The target was a DUF4136 domain-containing protein from Flavobacteriaceae.

Target sequence: MKRLLLLVLVLPSFVMAQEKIGNKIYKYGDVYHSIVGATLVSFDEAKAKTMSKTLEYFSDAGAKNIQSYTSVFLPGTEVSENTFIGTLDKRNIQTLIVIDIIDASQASMSRTTTSGFASANQKREKSISSTDNGWSSKSKGKSTSSSTSISTTKNVDFVTELNLRLTIFSKNDGFSAPVAVVEGRATNESPDTTPDQMARRIVRRMVKALDKQRAF

Starting minibinder sequence: MAIDIKNLKVKELSRTDNEIIYQLETGQKVKYEKNSEGRWVSSAEQEDGTWVPLTEDEKDAVSEAIEEM

A model of the two together, with the target as the first chain:
């Protein structure tokens, strides 16, 4: 599990106040000058393009010596906490950023047609879970039909809401506790928009908000 | 390039099981429709009446504009 450092992220927010810092972007803790020096970014769920864009967004905003987790550690390998921390120290990494999916919702769309004057009611209930690759879709629908026949078209599953968490760790305390946490959300009604595109949108918004907060 | 993505805003004009049409503030239309493989694709109507597929960046901009509707 590459999230040994994230065990402290279960700390309740009962002490930290949430502050809105952008469009559906919120912070906990102080992000001012929190992203300094050589920076490593981990986003296990991101596909290659999303990681590449994530690094680009940070670099464009002013982060220096930005690197991805997979440029330092082989994908899919387990790394002990001691080896992880030792590697960060040996490479003089000052800042560790961990991006996670904390929630995803999806919808399916269908149309139910009954005989002409049908009084059929159709309710669609959304229920989504994340899987391996970071995103997946699962639809849950409930249909109440009249006594007439129902013809249902094929469902189209797509992610309608995505929530990300960006956690900032510093070398100053050995990457032991979050300096700050940033959470971001996006919604989507477009059936050809992928979860990966939604992730890039949220990360872009997060980085823009961090730049305005002078995190770099 | 099918649309101008700067400061993009949209409204929904129509929706069916197989087609969704949005209109940009410029008056230009964007269409989502199922192709022969059952996948949704997006395109924008040009001044000559043809439909040009959206690029990935244009898709993201339209999706974001829809989110902000």
């Amino acid at each position: 599990m590459k999230r040994l450092l994230l065990l402290v992220l279960v700390l309740p927010s009962f002490v930290m106040a949430q502050e809105k810092i952008g469009n559906k972007i919120y912070k906990y803790g102080d992000v001012y000058h929190s992203i300094v020096g050589a920076t490593l970014v981990s986003f296990d769920e991101a596909k290659a393009k999303t990681m590449s864009k994530t690094l680009e967004y940070f670099s464009d905003a002013g982060a220096k010596n930005i690197q991805s987790y997979t440029s330092v550690f082989l994908p899919g390998t387990e790394v002990s906490e001691n080896t992880f921390i030792g590697t960060l120290d040996k490479r003089n990494i000052q800042t560790l950023i961990v991006i996670d999916i904390i929630d995803a919702s999806q919808a399916s769309m269908s149309r139910t047609t009954t005989s002409g004057f049908a009084s059929a009611n159709q309710k669609r209930e959304k229920s989504i879970s994340s899987t391996d690759n970071g995103w997946s879709s699962k639809s849950k629908g409930k249909s109440t039909s009249s006594s007439t026949s129902i013809s249902t078209t094929k469902n189209v599953d797509f992610v309608t809401e995505l929530n990300l968490r960006l956690t900032i760790f510093s070398k100053n305390d050995g990457f032991s506790a979050p300096v700050a946490v940033v959470e971001g959300r996006a919604t989507n009604e477009s059936p050809d928009t992928t979860p990966d595109q939604m992730a890039r949108r949220i990360v872009r918004r997060m980085v823009k908000a961090l730049d305005k907060q002078r995190a770099f | 390039m099918a649309i101008d993505i700067k400061n993009l805003k949209v409204k929904e004009l129509s929706r069916t099981d197989n087609e969704i049409i949005y209109q940009l503030e410029t008056g230009q239309k964007v269409k989502y429709e199922k192709n022969s493989e059952g996948r949704w694709v997006s395109s924008a109507e040009q001044e000559d009446g043809t439909w040009v597929p959206l690029t990935e960046d244009e898709k993201d901009a339209v999706s974001e504009a829809i989110e902000e509707m």

All structures and binding outcomes here were predicted by computation, not measured.

## Round 1: R15V and Y32D

Relative to the starting design, R15V and Y32D made the minibinder a poorer predicted binder. These mutations removed a positive charge from its first strand and replaced an aromatic ring with an acid on its third. Neither design could be placed reliably on the target, so no contacts explained the difference. The starting design remained the current lead.

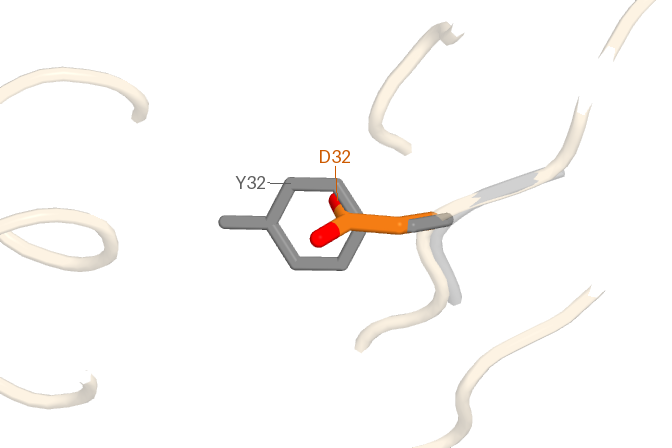
Y32D, with the old binder laid onto the new pose, shows the old side chain in gray and the new in orange; target residues, blue in close-ups, are too distant to appear. Throughout, dashed lines are the polar contacts of just the one model drawn; the description keeps to bonds found in a majority of the models.

## Round 2: E56D and M69R

Owing to E56D and M69R, the modelled complex strengthened, and a well-defined pose emerged. On the binder's helix, D56 formed salt bridges with target K49 and R200, and both packed against and hydrogen-bonded to target Q197. At the binder's C-terminus, R69 paired with target E189. Both new side chains met opposite charges, so either could have contributed. Both were carried forward.

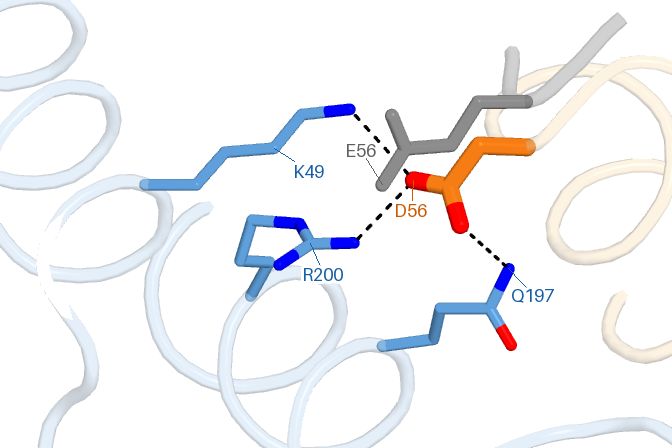
E56D is shown with target K49, Q197 and R200.

## Round 3: D56L and R69Y

The prediction for D56L and R69Y was that they greatly weakened binding. The variant had no dependable pose. Leucine could not reproduce the salt bridges from binder D56 to target K49 and R200, nor tyrosine the one from binder R69 to target E189. Lost charge pairing was a likely cause, and the mutations were dropped.

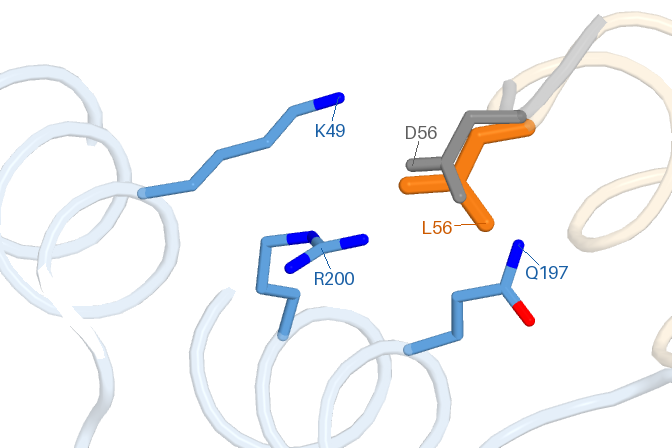
D56L, laid onto the earlier pose, appears beside target K49, Q197 and R200.

## Round 4: E12L and D60E

Compared with the current lead, E12L and D60E gave a better predicted binder. Binder position 12, on the first strand, made no consistent target contact before or after. On the helix, D60 had paired with target R201 and R204. The longer E60 instead paired with target R200, packed against Q197 and hydrogen-bonded to the backbone of R201. Binder D57 also gained a salt bridge to target K49. The added reach at position 60 seemed the likelier explanation, although it was not tested alone. Both mutations were kept.

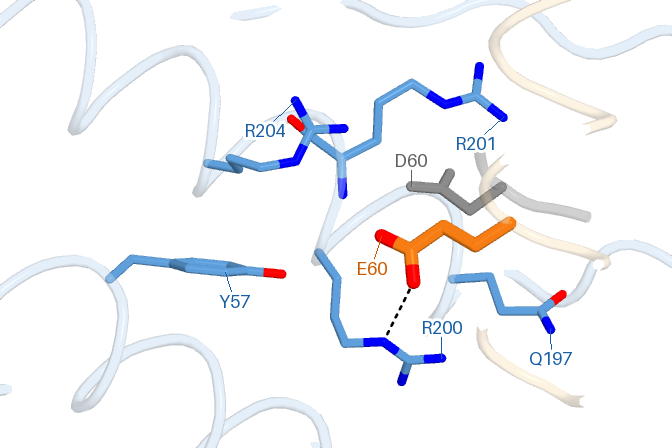
D60E is shown among target Y57, Q197, R200, R201 and R204.

## Round 5: E64F and E68L

With E64F and E68L, the computed complex weakened sharply. In the current lead's helix, E64 had lain against target R201 and R205 and formed salt bridges with R204 and R205, while binder E68 also paired with R205. Hydrophobic replacements offered these arginines no countercharge, which probably explained why no reliable pose remained. Neither was retained.

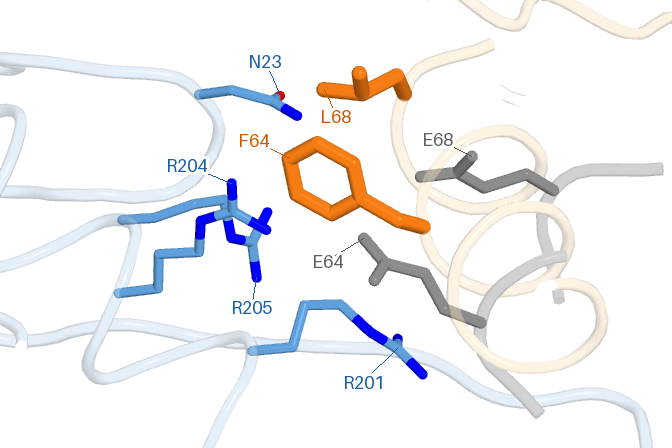
E64F and E68L appear with target N23, R201, R204 and R205.

## Round 6: E60H and S63Y

E60H and S63Y were expected to weaken binding greatly, and the binder's placement became uncertain. Histidine removed the acid that had paired with target R200. Binder S63, also on the helix, had hydrogen-bonded to target N188, T193 and R201 while nestling against T193, where a tyrosine ring might not fit. The two effects could not be separated, and the current lead stood.

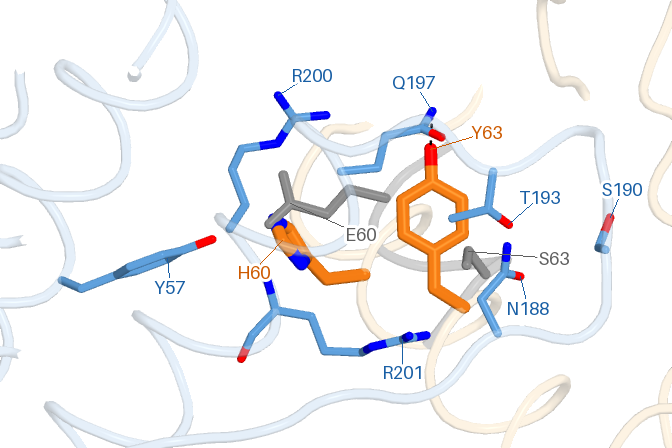
E60H and S63Y are shown with target residues including N188, T193, Q197, R200 and R201.

## Round 7: D56N

Relative to the current lead, D56N made a far poorer predicted binder and was discarded. Binder D56 had held target K49 and R200 through salt bridges and Q197 through hydrogen bonds, whereas N56 only grazed Q197. The pose shifted, and binder E64 lost its packing against target R205. Asparagine is nearly the size of aspartate but neutral, so this single mutation suggested that the negative charge itself mattered.

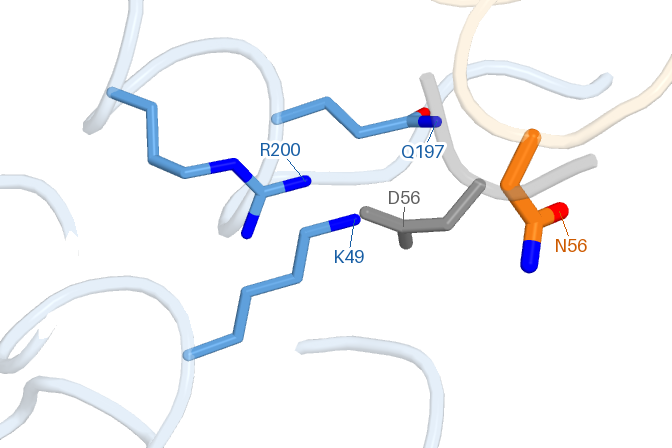
D56N appears beside target K49, Q197 and R200.

## Round 8: D17W and S63D

Owing to D17W and S63D, the predicted complex became much weaker and lost its defined pose. Binder D17 lay in a loop without lasting target contact, so suspicion fell on S63 and its three hydrogen-bond partners. Aspartate might have seemed suited to target R201, but it is larger than serine and lacks its hydroxyl donor. Both mutations were dropped.

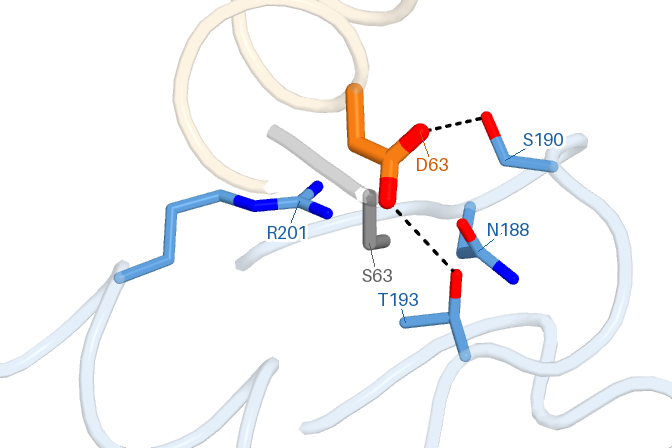
S63D is shown with target N188, S190, T193 and R201.

## Round 9: E67D

The expectation for E67D was much weaker binding, and it was not kept. From the binder's helix, E67 had formed salt bridges with target K24, R201 and R205, and had packed against target T187, hydrogen-bonding to its side chain and backbone. Aspartate preserved the charge, yet no trustworthy pose survived. Being one methylene shorter, it probably could not reach all these partners.

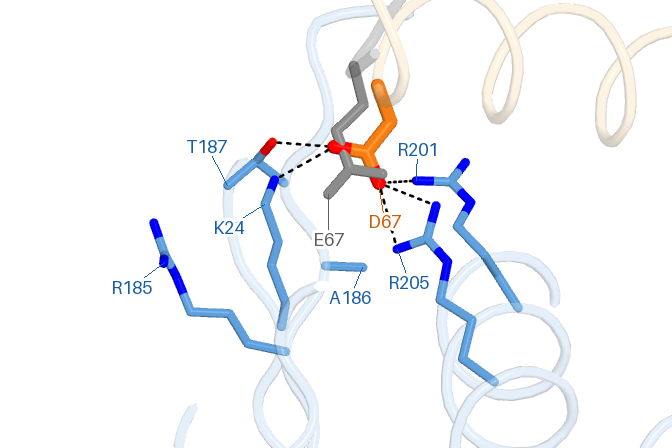
E67D appears among target K24, R185, A186, T187, R201 and R205.

## Round 10: R15Q and E67P

Against the current lead, R15Q and E67P produced a far poorer predicted binder, with no settled placement. Binder R15 had only brushed target M109 and E189. Proline at binder position 67 removed a heavily connected carboxylate and, lacking a backbone NH, may also have distorted the helix. That made it the more plausible cause, and neither mutation went forward.

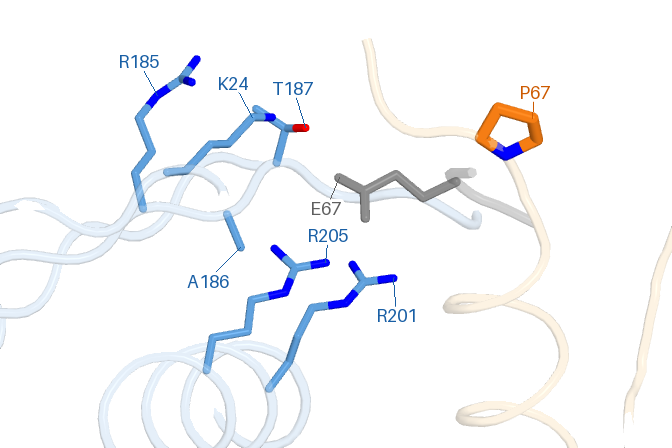
E67P is shown with target residues including K24, T187, R201 and R205.

## Round 11: E64K

As a result of E64K, the modelled complex weakened greatly and could no longer be positioned with confidence. The mutation put a positive charge where the binder's glutamate had paired with target R204 and R205, presumably turning attraction into repulsion. The current lead kept E64.

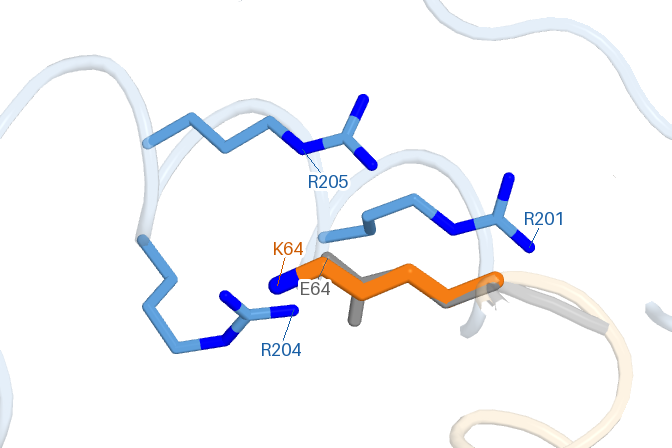
E64K, laid onto the earlier pose, appears with target R201, R204 and R205.

## Round 12: K59I

K59I was predicted to strengthen binding greatly. On the binder's helix, K59 had rested against target D192 without forming a salt bridge. I59 kept that contact and added packing against target T193 and Q197, although binder S63 lost its hydrogen bond to T193. Polar residues also have carbon surfaces, and the compact, branched isoleucine probably covered these better than a flexible lysine. This variant became the current lead.

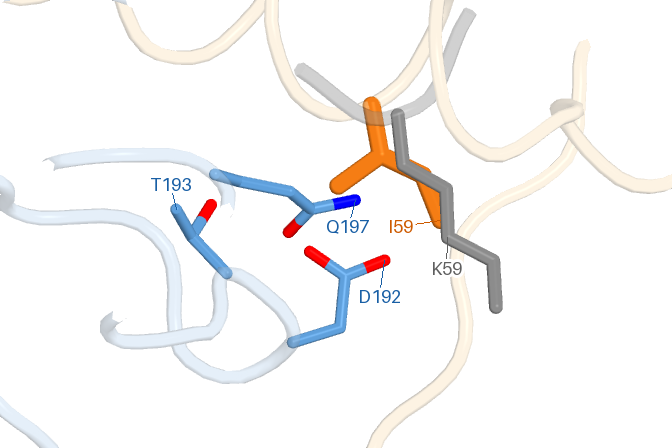
K59I is shown with target D192, T193 and Q197.

## Round 13: I59L

Relative to the current lead, I59L made a much poorer binder in the prediction. L59 still touched target D192 and Q197 but lost T193, and the return of binder S63's hydrogen bond to T193 did not compensate. Leucine and isoleucine differ in where they branch, so shape appeared to matter beyond hydrophobicity. Of the three residues tried here, only isoleucine packed against T193, and it stayed.

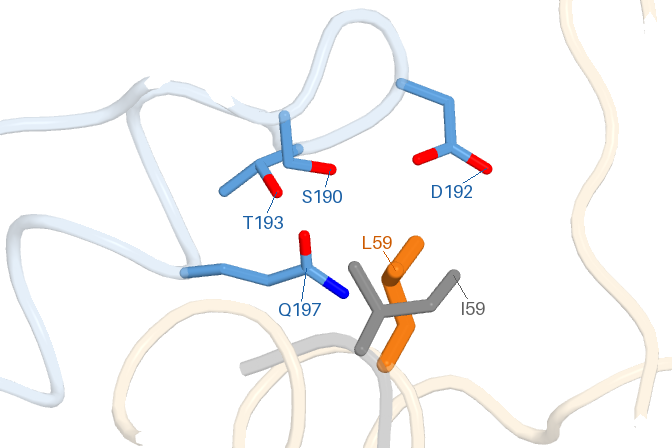
I59L appears beside target S190, D192, T193 and Q197.

## Round 14: D17L and S63Y

With D17L and S63Y, the computed complex weakened severely and had no clear pose. Binder loop residue D17 had no regular target partner, whereas S63 had hydrogen-bonded to target N188 and R201 and lain against T193. Tyrosine had now fared badly alongside two different mutations, which suggested crowding at position 63 without proving it. The pair was rejected.

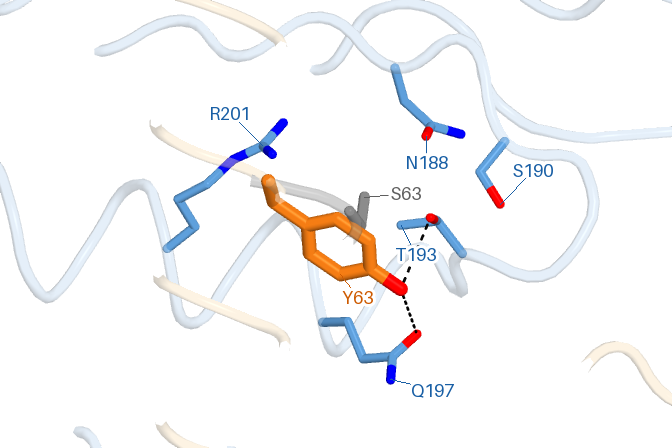
S63Y is shown among target N188, S190, T193, Q197 and R201.

## Round 15: S42N and S63E

The forecast for S42N and S63E was a large loss of binding, and no reliable pose was found. Binder S42, on the fourth strand, had hydrogen-bonded to target D192 through both backbone and side chain. Each mutation enlarged a serine engaged in short-range polar contacts, so either might have spoiled the fit. Both serines were retained.

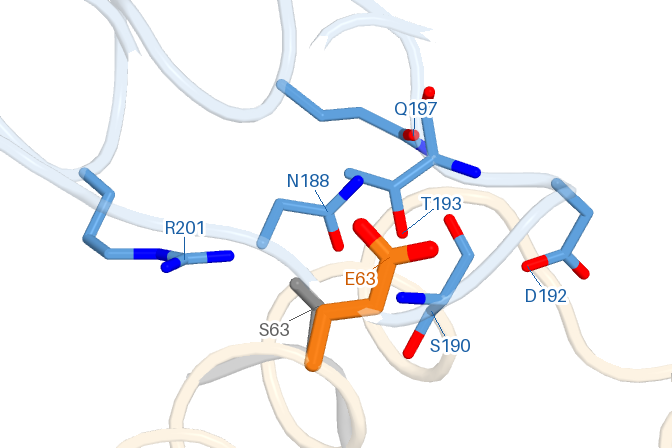
S63E, laid onto the earlier pose, appears with target residues including N188, D192, T193 and R201.

## Round 16: Y22R and I66H

Compared with the current lead, Y22R and I66H gave a roughly equivalent predicted binder. On the binder's second strand, Y22 had only skimmed target E189; R22 hydrogen-bonded to that residue's backbone and to target S190, against which it also packed. On the helix, H66 lay against E189 as I66 had. Binder W40 gained packing with target D192, but binder Y32 lost its hydrogen bond to S190, and binder E68 and R69 lost their salt bridges to target R205 and E189. Gains and losses apparently cancelled, and the current lead was unchanged.

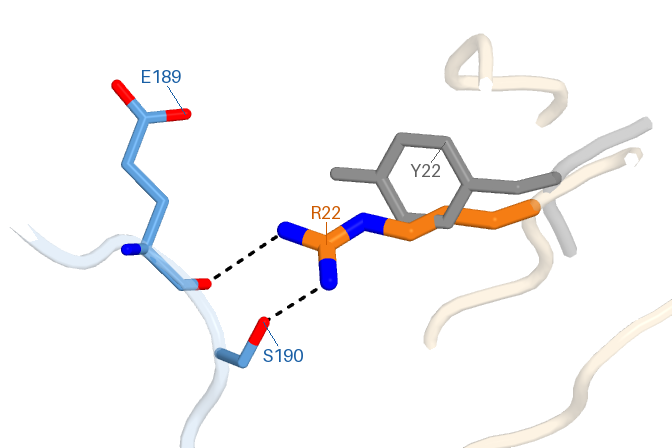
Y22R is shown with target E189 and S190.

## Round 17: E64Q

Owing to E64Q, the modelled complex weakened. Binder Q64 still packed against target R201 and hydrogen-bonded to target R204, but both salt bridges and the packing with target R205 were gone. Binder E67 gained a hydrogen bond to target T187. Unlike lysine, neutral glutamine preserved a pose, yet these arginines seemed to prefer an acid. E64 was kept.

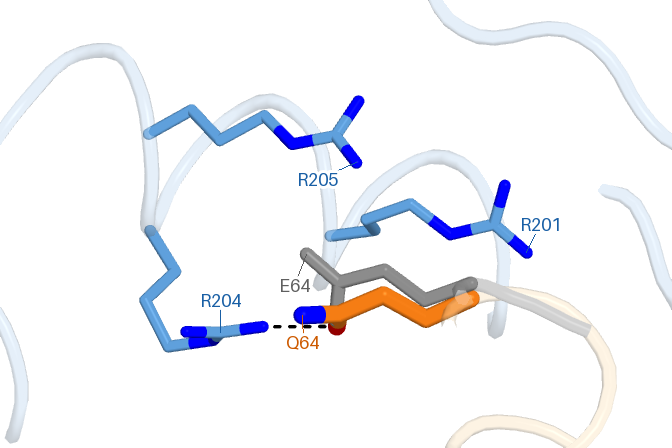
E64Q appears beside target R201, R204 and R205.

## Round 18: E60R

E60R was expected to weaken binding drastically, and it left no credible pose. In the current lead, E60 formed salt bridges with target R200 and R204, packed against Q197 and hydrogen-bonded to the backbone of R201. A bulky positive side chain was probably repelled by this basic surface, and the mutation was dropped.

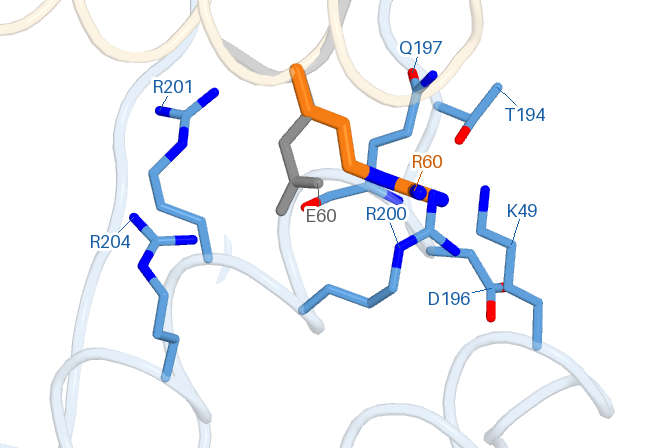
E60R, laid onto the earlier pose, is shown with target residues including Q197, R200, R201 and R204.

## What the predictions favored

The best design overall came from round 12. It carried E12L, E56D, K59I, D60E and M69R, had a confidently modelled interface, and was predicted to bind far better than the start.

Final sequence: MAIDIKNLKVKLLSRTDNEIIYQLETGQKVKYEKNSEGRWVSSAEQEDGTWVPLTDDEIEAVSEAIEER

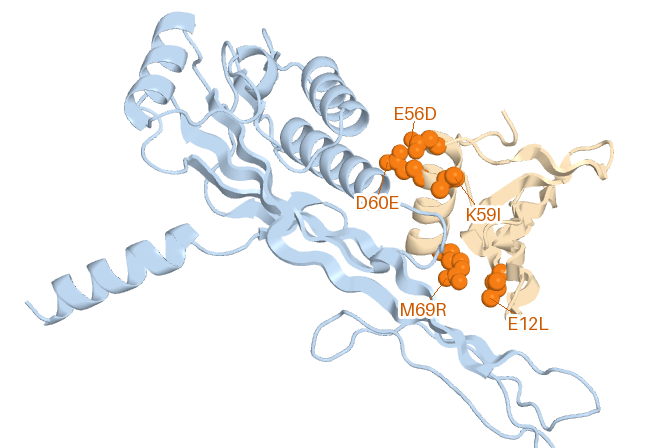
The whole final complex shows the target in pale blue and the binder in pale orange, with side chains that differ from the start as orange spheres.

The predictions favored an acidic binder helix facing target K24, K49, R200, R201, R204 and R205. Single mutations supported aspartate at binder position 56 and glutamate at 60, 64 and 67, with length as well as charge mattering at 67. Binder D57 and E68 added salt bridges, as did R69 with target E189, though their separate contributions were not established.

Against the target stretch from N188 to T193, close fit appeared to matter. The predictions favored isoleucine at binder position 59 and probably a small, hydrogen-bonding serine at 63, which was only ever mutated alongside another residue. Binder I20, Y32, W40 and I66 supplied further packing, while Y32 and S42 hydrogen-bonded to target S190 and D192, respectively.

The changes to avoid, on these predictions, were neutral or positive replacements for the binder's main acids, a shorter acid or proline at 67, lysine or leucine at 59, and probably anything larger than serine at 63.